Side-chain recognition between a minibinder and a DUF7660 protein

The target is a DUF7660 domain-containing protein from Pseudomonadota, possibly a single domain of it: MDLKLKTDTVSSRDDFIEFVDALRLDLSTNRTKWQNASLDDFLEALSAWVQDMDGYYLNNNLPIPTSPEWKTIAEMMLAAKFYE

The starting design is a helical minibinder of 94 residues: LRERLKEKKREVRLELKRRLEEAESREEAQAVADEVGVEAEEITEEVLAHPNDEALIQGLILFLEVEVGWIQKKGADTSGYRALLQRAQDVANQ

Predicted complex (target, then binder):
Amino acid sequence: MDLKLKTDTVSSRDDFIEFVDALRLDLSTNRTKWQNASLDDFLEALSAWVQDMDGYYLNNNLPIPTSPEWKTIAEMMLAAKFYE
Amino acid sequence: LRERLKEKKREVRLELKRRLEEAESREEAQAVADEVGVEAEEITEEVLAHPNDEALIQGLILFLEVEVGWIQKKGADTSGYRALLQRAQDVANQ
Repeated sequence: MDLKLKTDTVSSRDDFIEFVDALRLDLSTNRTKWQNASLDDFLEALSAWVQDMDGYYLNNNLPIPTSPEWKTIAEMMLAAKFYE
Repeated sequence: LRERLKEKKREVRLELKRRLEEAESREEAQAVADEVGVEAEEITEEVLAHPNDEALIQGLILFLEVEVGWIQKKGADTSGYRALLQRAQDVANQ
């Protein structure tokens, strides 16, 4: 199961729920692969990512999100696993 | 290691973001990118000395991707940062 690939297929509310369940399972089974495994670290990373993420979309030639779609929120949560 | 690199990455990205926003010309933005790029390269070298730390490498990739995008928005040359990003991506794909 590749969480990045899973974010690419998120479009509906149900897709987002499945993503969050997969992310939670990943935390419980692959904790050492997380940069931000505590709630405090994860929330700090999420805030920083949302502040900075325009650079990511620009680099990848993607439109910068202007409103929170389910896919965008899933992408933010996955980035918060690693971003510092 | 991870905590020190986290703080160093944070300092570098905040410095780059602020100074790029303050830059009034493409030439000023280029100078900022060049100066901060020395630190970005040092961080990249240190992270890639640990090629089996997948989480650390993924964090580096996000760090570099954000900065490339910011520099590109200012019209400055991104080739140095893209080279660092490519090195990180190559290690991640091993």

The site on the target combines a largely nonpolar patch (W49, Y56, A79, F82, Y83) with the acids D41, E44, D52 and the terminal E84. Residues T32 to N36 form one edge, and L58, N59 and N60 another. Binder helix 1 offers basic side chains to the acids, while helix 3 lays L62 and V66 against the patch.

All structures here are predicted, and every effect on binding is a computational judgment of the modelled interface, not a measurement. Each mutant is compared with the parent, the best design up to that point.

L56E+L62V+V66T brings a large predicted loss. Binder L62 lies against the target's W49, A79, F82 and Y83, and the shorter valine reaches only W49 and Y83. Threonine at 66 keeps W49 but trades D52 and Y83 for Y56, while the binder's new E56 comes close to the like charge of target E84. Reduced nonpolar contact and repulsion could both contribute.

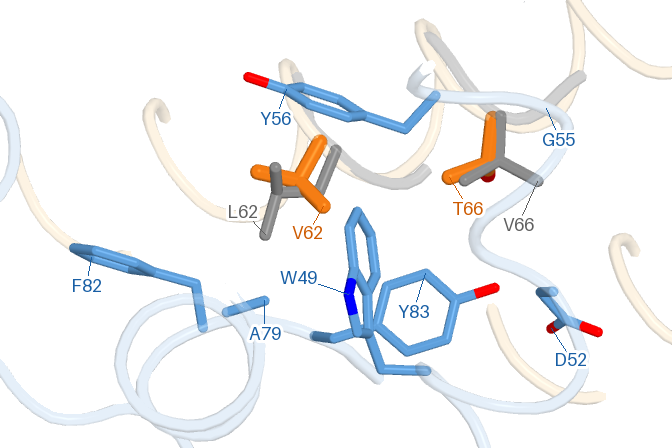
V66T and L62V near target W49, Y56, F82 and Y83, with old side chains in gray, new ones in orange and target residues in blue. Only one of the repeated predictions is pictured each time, with dashes for its possible hydrogen bonds; only those that persist from model to model count as bonds in the text.

R2E+A55N+Q72E is strongly disfavored by the calculation. Asparagine at binder position 55 adds a hydrogen bond to the backbone of target K33, but glutamate at 2 loses most of the arginine's contact with target Q35, and E72 makes no lasting contact. The binder also becomes more negative, which probably suits this acidic site poorly.

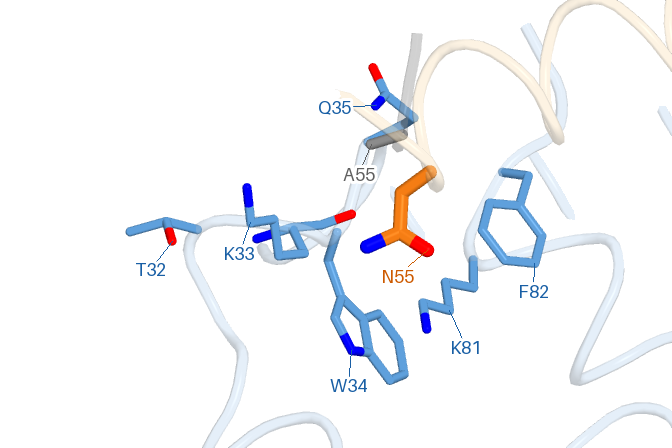
A55N beside target K33, Q35 and F82.

With E54W+L62M, computed binding goes down sharply. Tryptophan at 54 rests against target K33 and F82 but gives up the glutamate's salt bridge to K33. Methionine touches the same target residues as L62 did, so its contacts reveal no defect, although a more flexible chain generally costs more to hold in place.

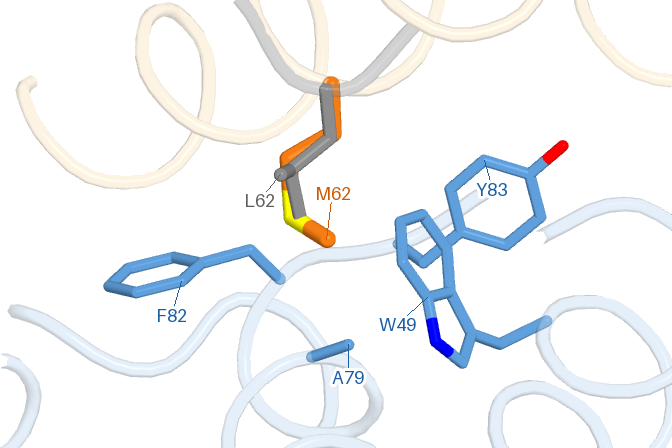
L62M among target W49, A79, F82 and Y83.

For K6P+A55T+L85F, predicted binding is greatly reduced. Binder K6 forms salt bridges with target D41 and E44; proline forms neither and may distort helix 1. T55 gains a hydrogen bond to the target's K33 backbone, and F85 finds no stable partner. As with asparagine, the added bond at 55 is not enough to carry the mutant.

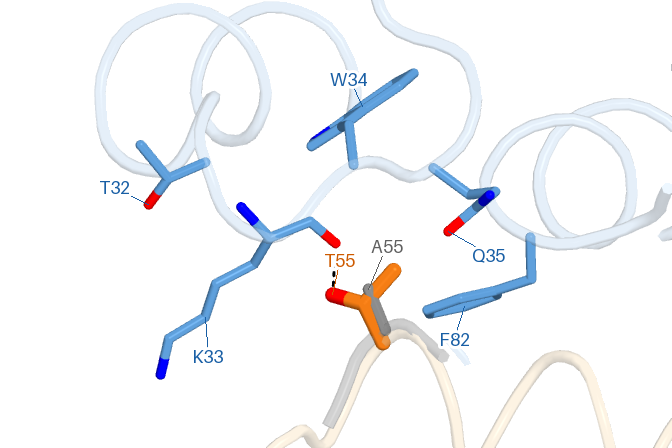
A55T next to target K33, Q35 and F82.

R10Y+E65P is disfavored by the calculation. Binder R10 only grazes target E44 and E84 in this parent, and tyrosine removes its positive charge. Proline at 65 still touches target Y56 but loses the glutamate's hydrogen bond to N60. Lacking a backbone NH, it is also likely to strain helix 3.

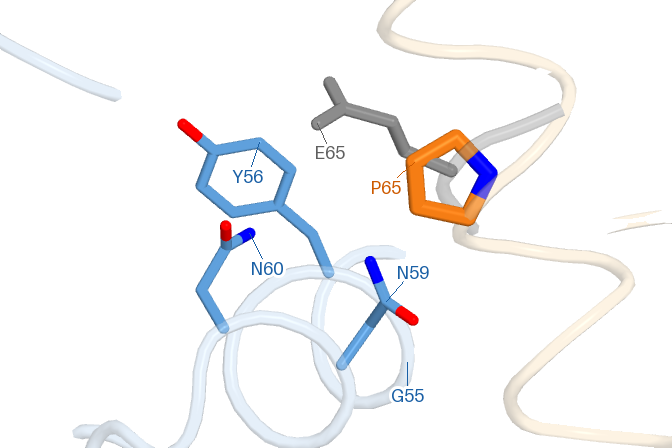
E65P facing target Y56, N59 and N60.

K9R+F63S gives a predicted gain and becomes the parent. Binder F63 makes only slight contact with target Y83, whereas serine donates a hydrogen bond to E84. Arginine at 9 stays against E84, without the lysine's salt bridge. Helix 1 also changes partners: R2 bonds to the backbone of target T32 and W34, and K6 leaves D41 and E44 for the Q35 backbone. The gain belongs to the pair and may reflect this wider rearrangement.

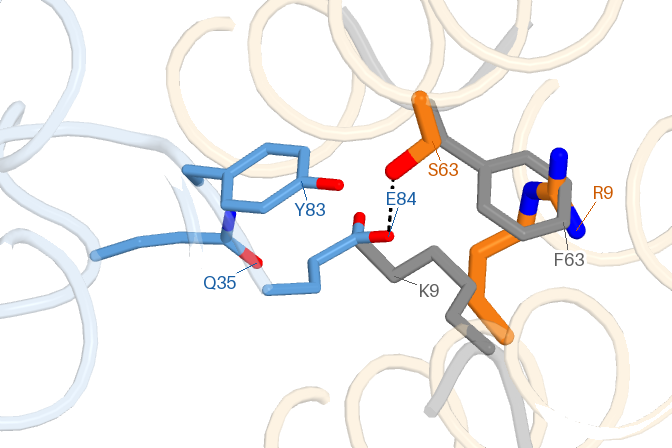
K9R and F63S near target Q35, Y83 and E84.

E65N+V68I leaves predicted binding essentially unchanged, so the parent stays. Asparagine at 65 retains the contact with target Y56 and hydrogen bonds to N59 as well as N60. Isoleucine at 68 leans on N59 just as valine does. The extra bond and extra methylene yield no net benefit.

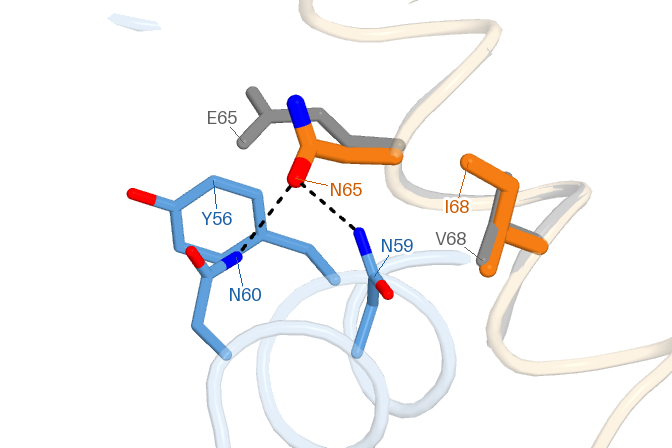
E65N and V68I by target Y56, N59 and N60.

The calculation strongly disfavors K6Y+R13A+K17R. Binder R13 forms a salt bridge with target D52 and hydrogen bonds to Y83 and the E84 backbone, all beyond alanine's reach. Arginine at 17 fails to keep the lysine's salt bridge to D52, and tyrosine at 6 loses the bonds to target Q35 and N36. Stripping so much of helix 1's polar network is the likely cause.

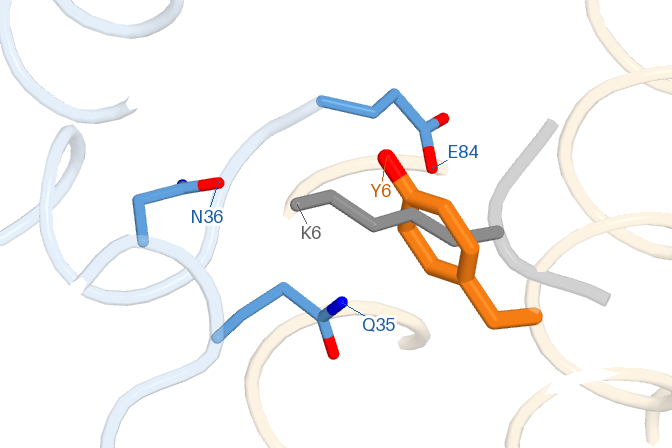
K6Y beside target Q35, N36 and E84.

A large predicted loss follows R9K+Q58F+V66E. Lysine at 9 slips away from target E84, and phenylalanine at binder position 58 meets target F82 as glutamine did. Glutamate at 66 gains contacts, including hydrogen bonds to the backbone of target M53, G55 and Y56. However, it puts a carboxylate against W49 and the acidic D52, where shedding water and tolerating like charge may cost more than those bonds return.

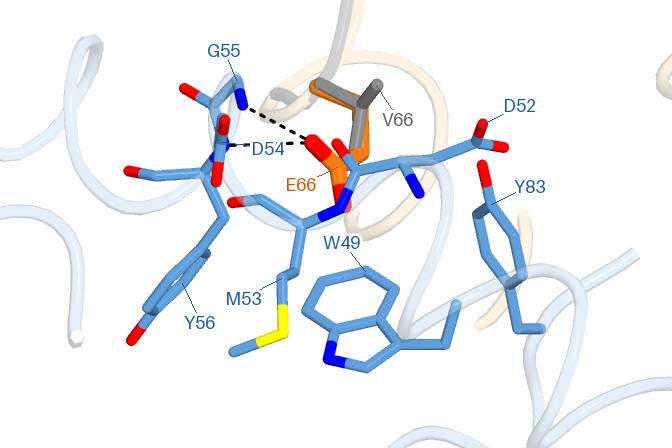
V66E among target W49, D52, M53, G55 and Y56.

Computed binding also falls steeply with R10Y+L56A+E65W. In this parent, binder R10 has a salt bridge to target E44 and a hydrogen bond to the E84 backbone, and tyrosine loses both. Tryptophan at 65 covers target Y56 and N59 but drops the bond to N60, while alanine trims a marginal contact at binder position 56. The R13 salt bridge to target D52 disappears too, suggesting weaker charge pairing along helix 1.

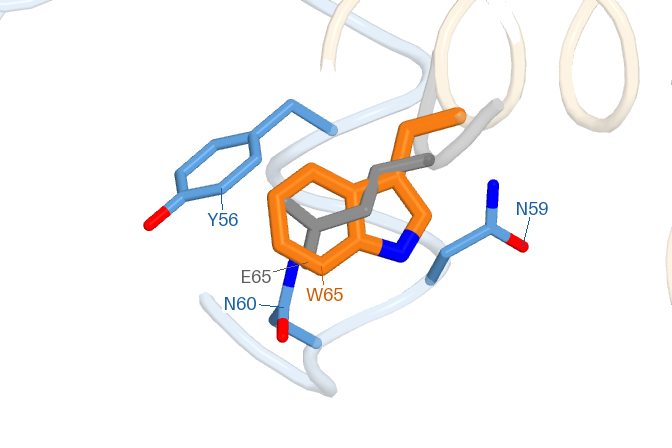
E65W against target Y56, N59 and N60.

R2L+E65I greatly reduces predicted binding. Leucine at 2 cannot replace the arginine's hydrogen bonds to the target's T32 and W34 backbone, and binder K6 loses its bonds to neighboring Q35 and N36. Isoleucine at 65 touches target Y56 and N59 without bonding to N60. Both edges of the site thus lose polar contacts, and either could matter.

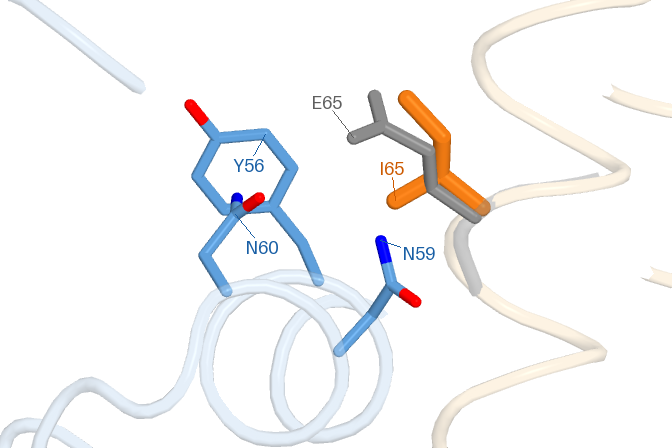
E65I near target Y56, N59 and N60.

L60G+E65M makes no appreciable difference to predicted binding and is not kept. Glycine loses the backbone hydrogen bond from binder L60 to target E84, and the S63 bond to E84 goes as well. Methionine at 65 lies against target Y56 and N59, again without a bond to N60. That bond therefore seems dispensable, and its absence alone is a poor explanation for the losses with proline, tryptophan or isoleucine there.

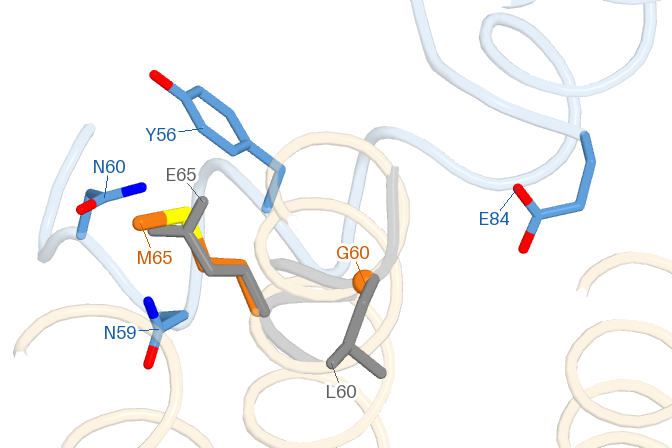
E65M and L60G with target Y56, N59, N60 and E84.

V66I+K73W produces a large predicted loss. Isoleucine keeps the valine's contacts with target W49, D52 and Y56 and adds M53, while tryptophan at 73 touches target L58 as lysine did. Binder E65 loses its bond to target N60. These contacts do not explain so large an effect, although added bulk at either position might hinder the seating of helix 3.

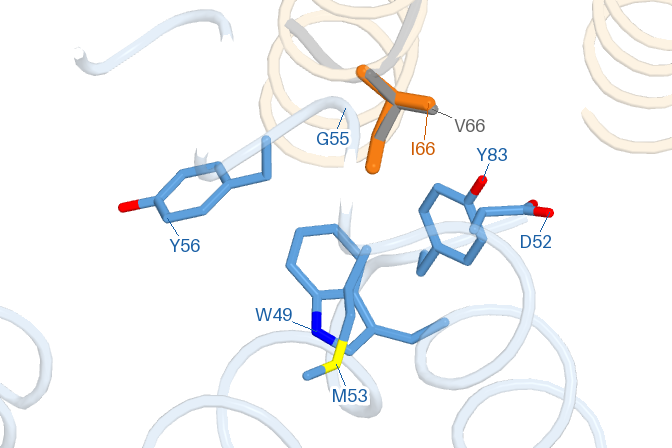
V66I among target W49, D52, M53 and Y56.

With S63F+E65N, computed binding holds roughly level, and the parent is retained. Restoring phenylalanine removes the serine's hydrogen bond to target E84, while N65 again bonds to target N59 and N60. Either the serine's bond is worth little or the asparagine compensates for it.

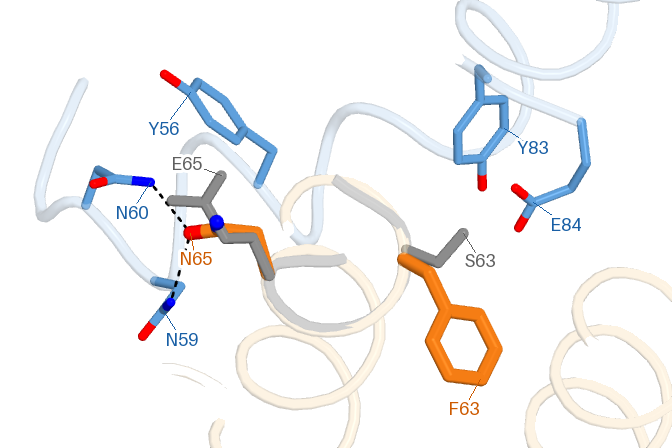
E65N and S63F near target Y56, N59, N60, Y83 and E84.

E65N+V68T is favored by the calculation and is carried forward. N65 makes the same bonds to target N59 and N60, and threonine at 68 rests against N59. This mutant differs from the neutral E65N+V68I only at 68, so threonine is preferred to isoleucine in that setting. A small polar side chain may suit the neighboring amide better, although no new hydrogen bond from T68 appears.

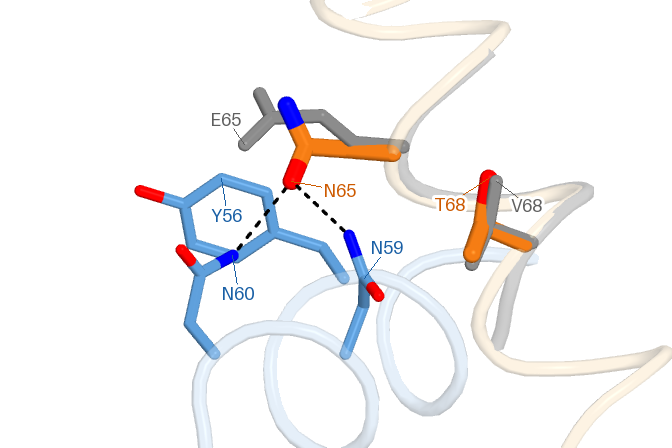
E65N and V68T beside target Y56, N59 and N60.

R13K+E67Q+K73A improves predicted binding and becomes the parent. Lysine at 13 preserves the salt bridge to target D52 and the bond to the E84 backbone, but gives up the arginine's contacts with Y83 and its salt bridge to E84. Neither residue at 67 has a persistent target contact, and alanine at 73 largely withdraws from target L58. Elsewhere, binder E3 gains a bond to target Q35, and R9 one to the F82 backbone. Removing a negative charge at 67 may help near an acidic target, but no single mutation can be credited.

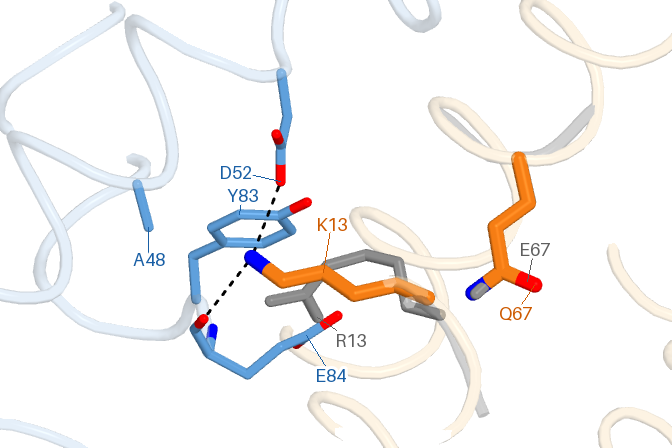
R13K and E67Q near target D52, Y83 and E84.

Computed binding goes down with R2Y+R10E. Tyrosine at 2 loses the hydrogen bonds to the target's T32 and W34 backbone and only brushes Q35. Glutamate at 10 replaces a salt bridge to target E44 with a like-charge approach. Both mutations remove an arginine from a position where it has suitable partners.

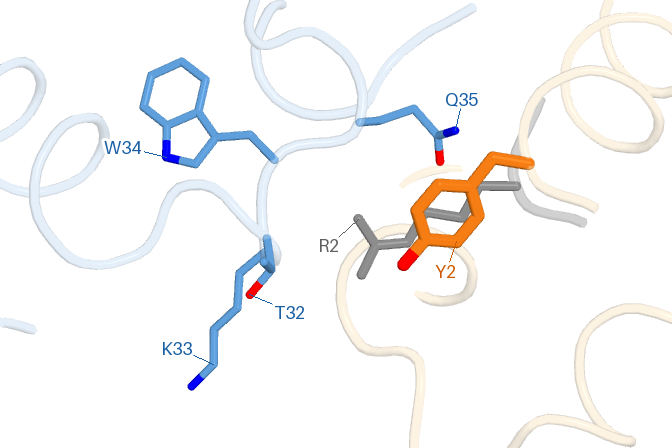
R2Y next to target T32, W34 and Q35.

E3L+E54Q is about neutral in the calculation and is not adopted. Leucine at 3 gives up a hydrogen bond to target Q35 but also removes a negative charge near D41, effects that may cancel. Binder E54 has only fleeting contact with target K33 and F82 in this parent, so glutamine has little to disturb.

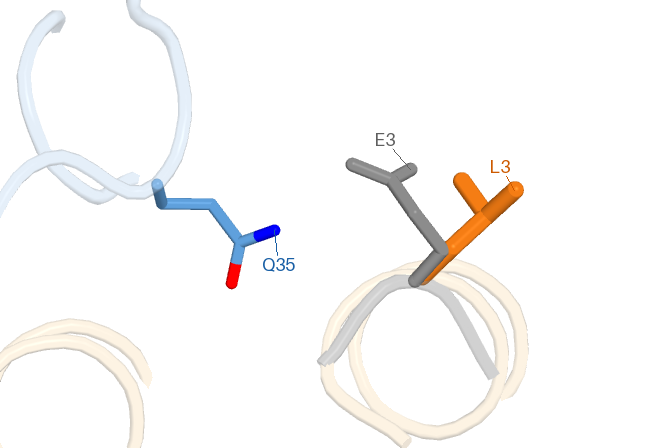
E3L beside target Q35.

R10H+V66L results in a predicted loss. Histidine at 10 hydrogen bonds to the backbone of target E84 but loses the salt bridge to E44. Leucine at 66 keeps target W49 and D52 and exchanges Y56 for G55 and Y83. The weaker charge at 10 or the altered fit at 66 could be responsible.

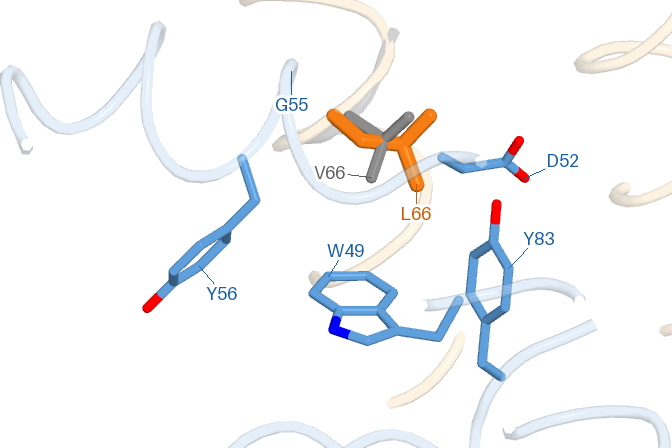
V66L among target W49, D52, G55, Y56 and Y83.

The best design carries K9R+R13K+F63S+E65N+E67Q+V68T+K73A. Its predicted binding is far better than that of the start, and its interface is modelled with confidence. Its sequence is: LRERLKEKRREVKLELKRRLEEAESREEAQAVADEVGVEAEEITEEVLAHPNDEALIQGLILSLNVQTGWIQAKGADTSGYRALLQRAQDVANQ

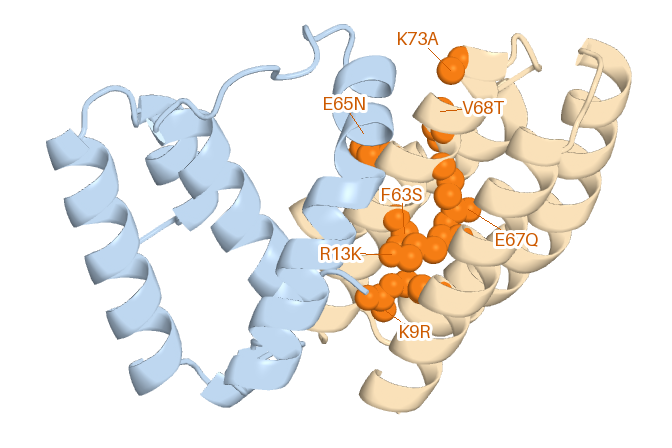
The final complex, with the target in pale blue, the binder in pale orange and the side chains that differ from the start as orange spheres.

Against this target, the predictions favor a compact nonpolar center on helix 3, with leucine at 62 against target W49, A79 and Y83, and valine at 66 against W49, D52 and Y56. Every mutant that alters either position is disfavored, as are those replacing alanine at 55, though other mutations always accompany these changes. Beside the center, the calculation favors the small polar pair N65 and T68 facing target N59 and N60. Serine at 63 can bond to target E84 but appears optional.

On helix 1, the predictions favor long basic side chains: R2 for the target's T32 and W34 backbone, K6 for Q35 and N36, R9 for E84, R10 for E44, and K13 and K17 for D52. They argue against removing these charges, placing new acids near the target's acids, putting proline in the contact helices, or enlarging position 66. An added hydrogen bond alone is a poor guide to predicted binding at this site.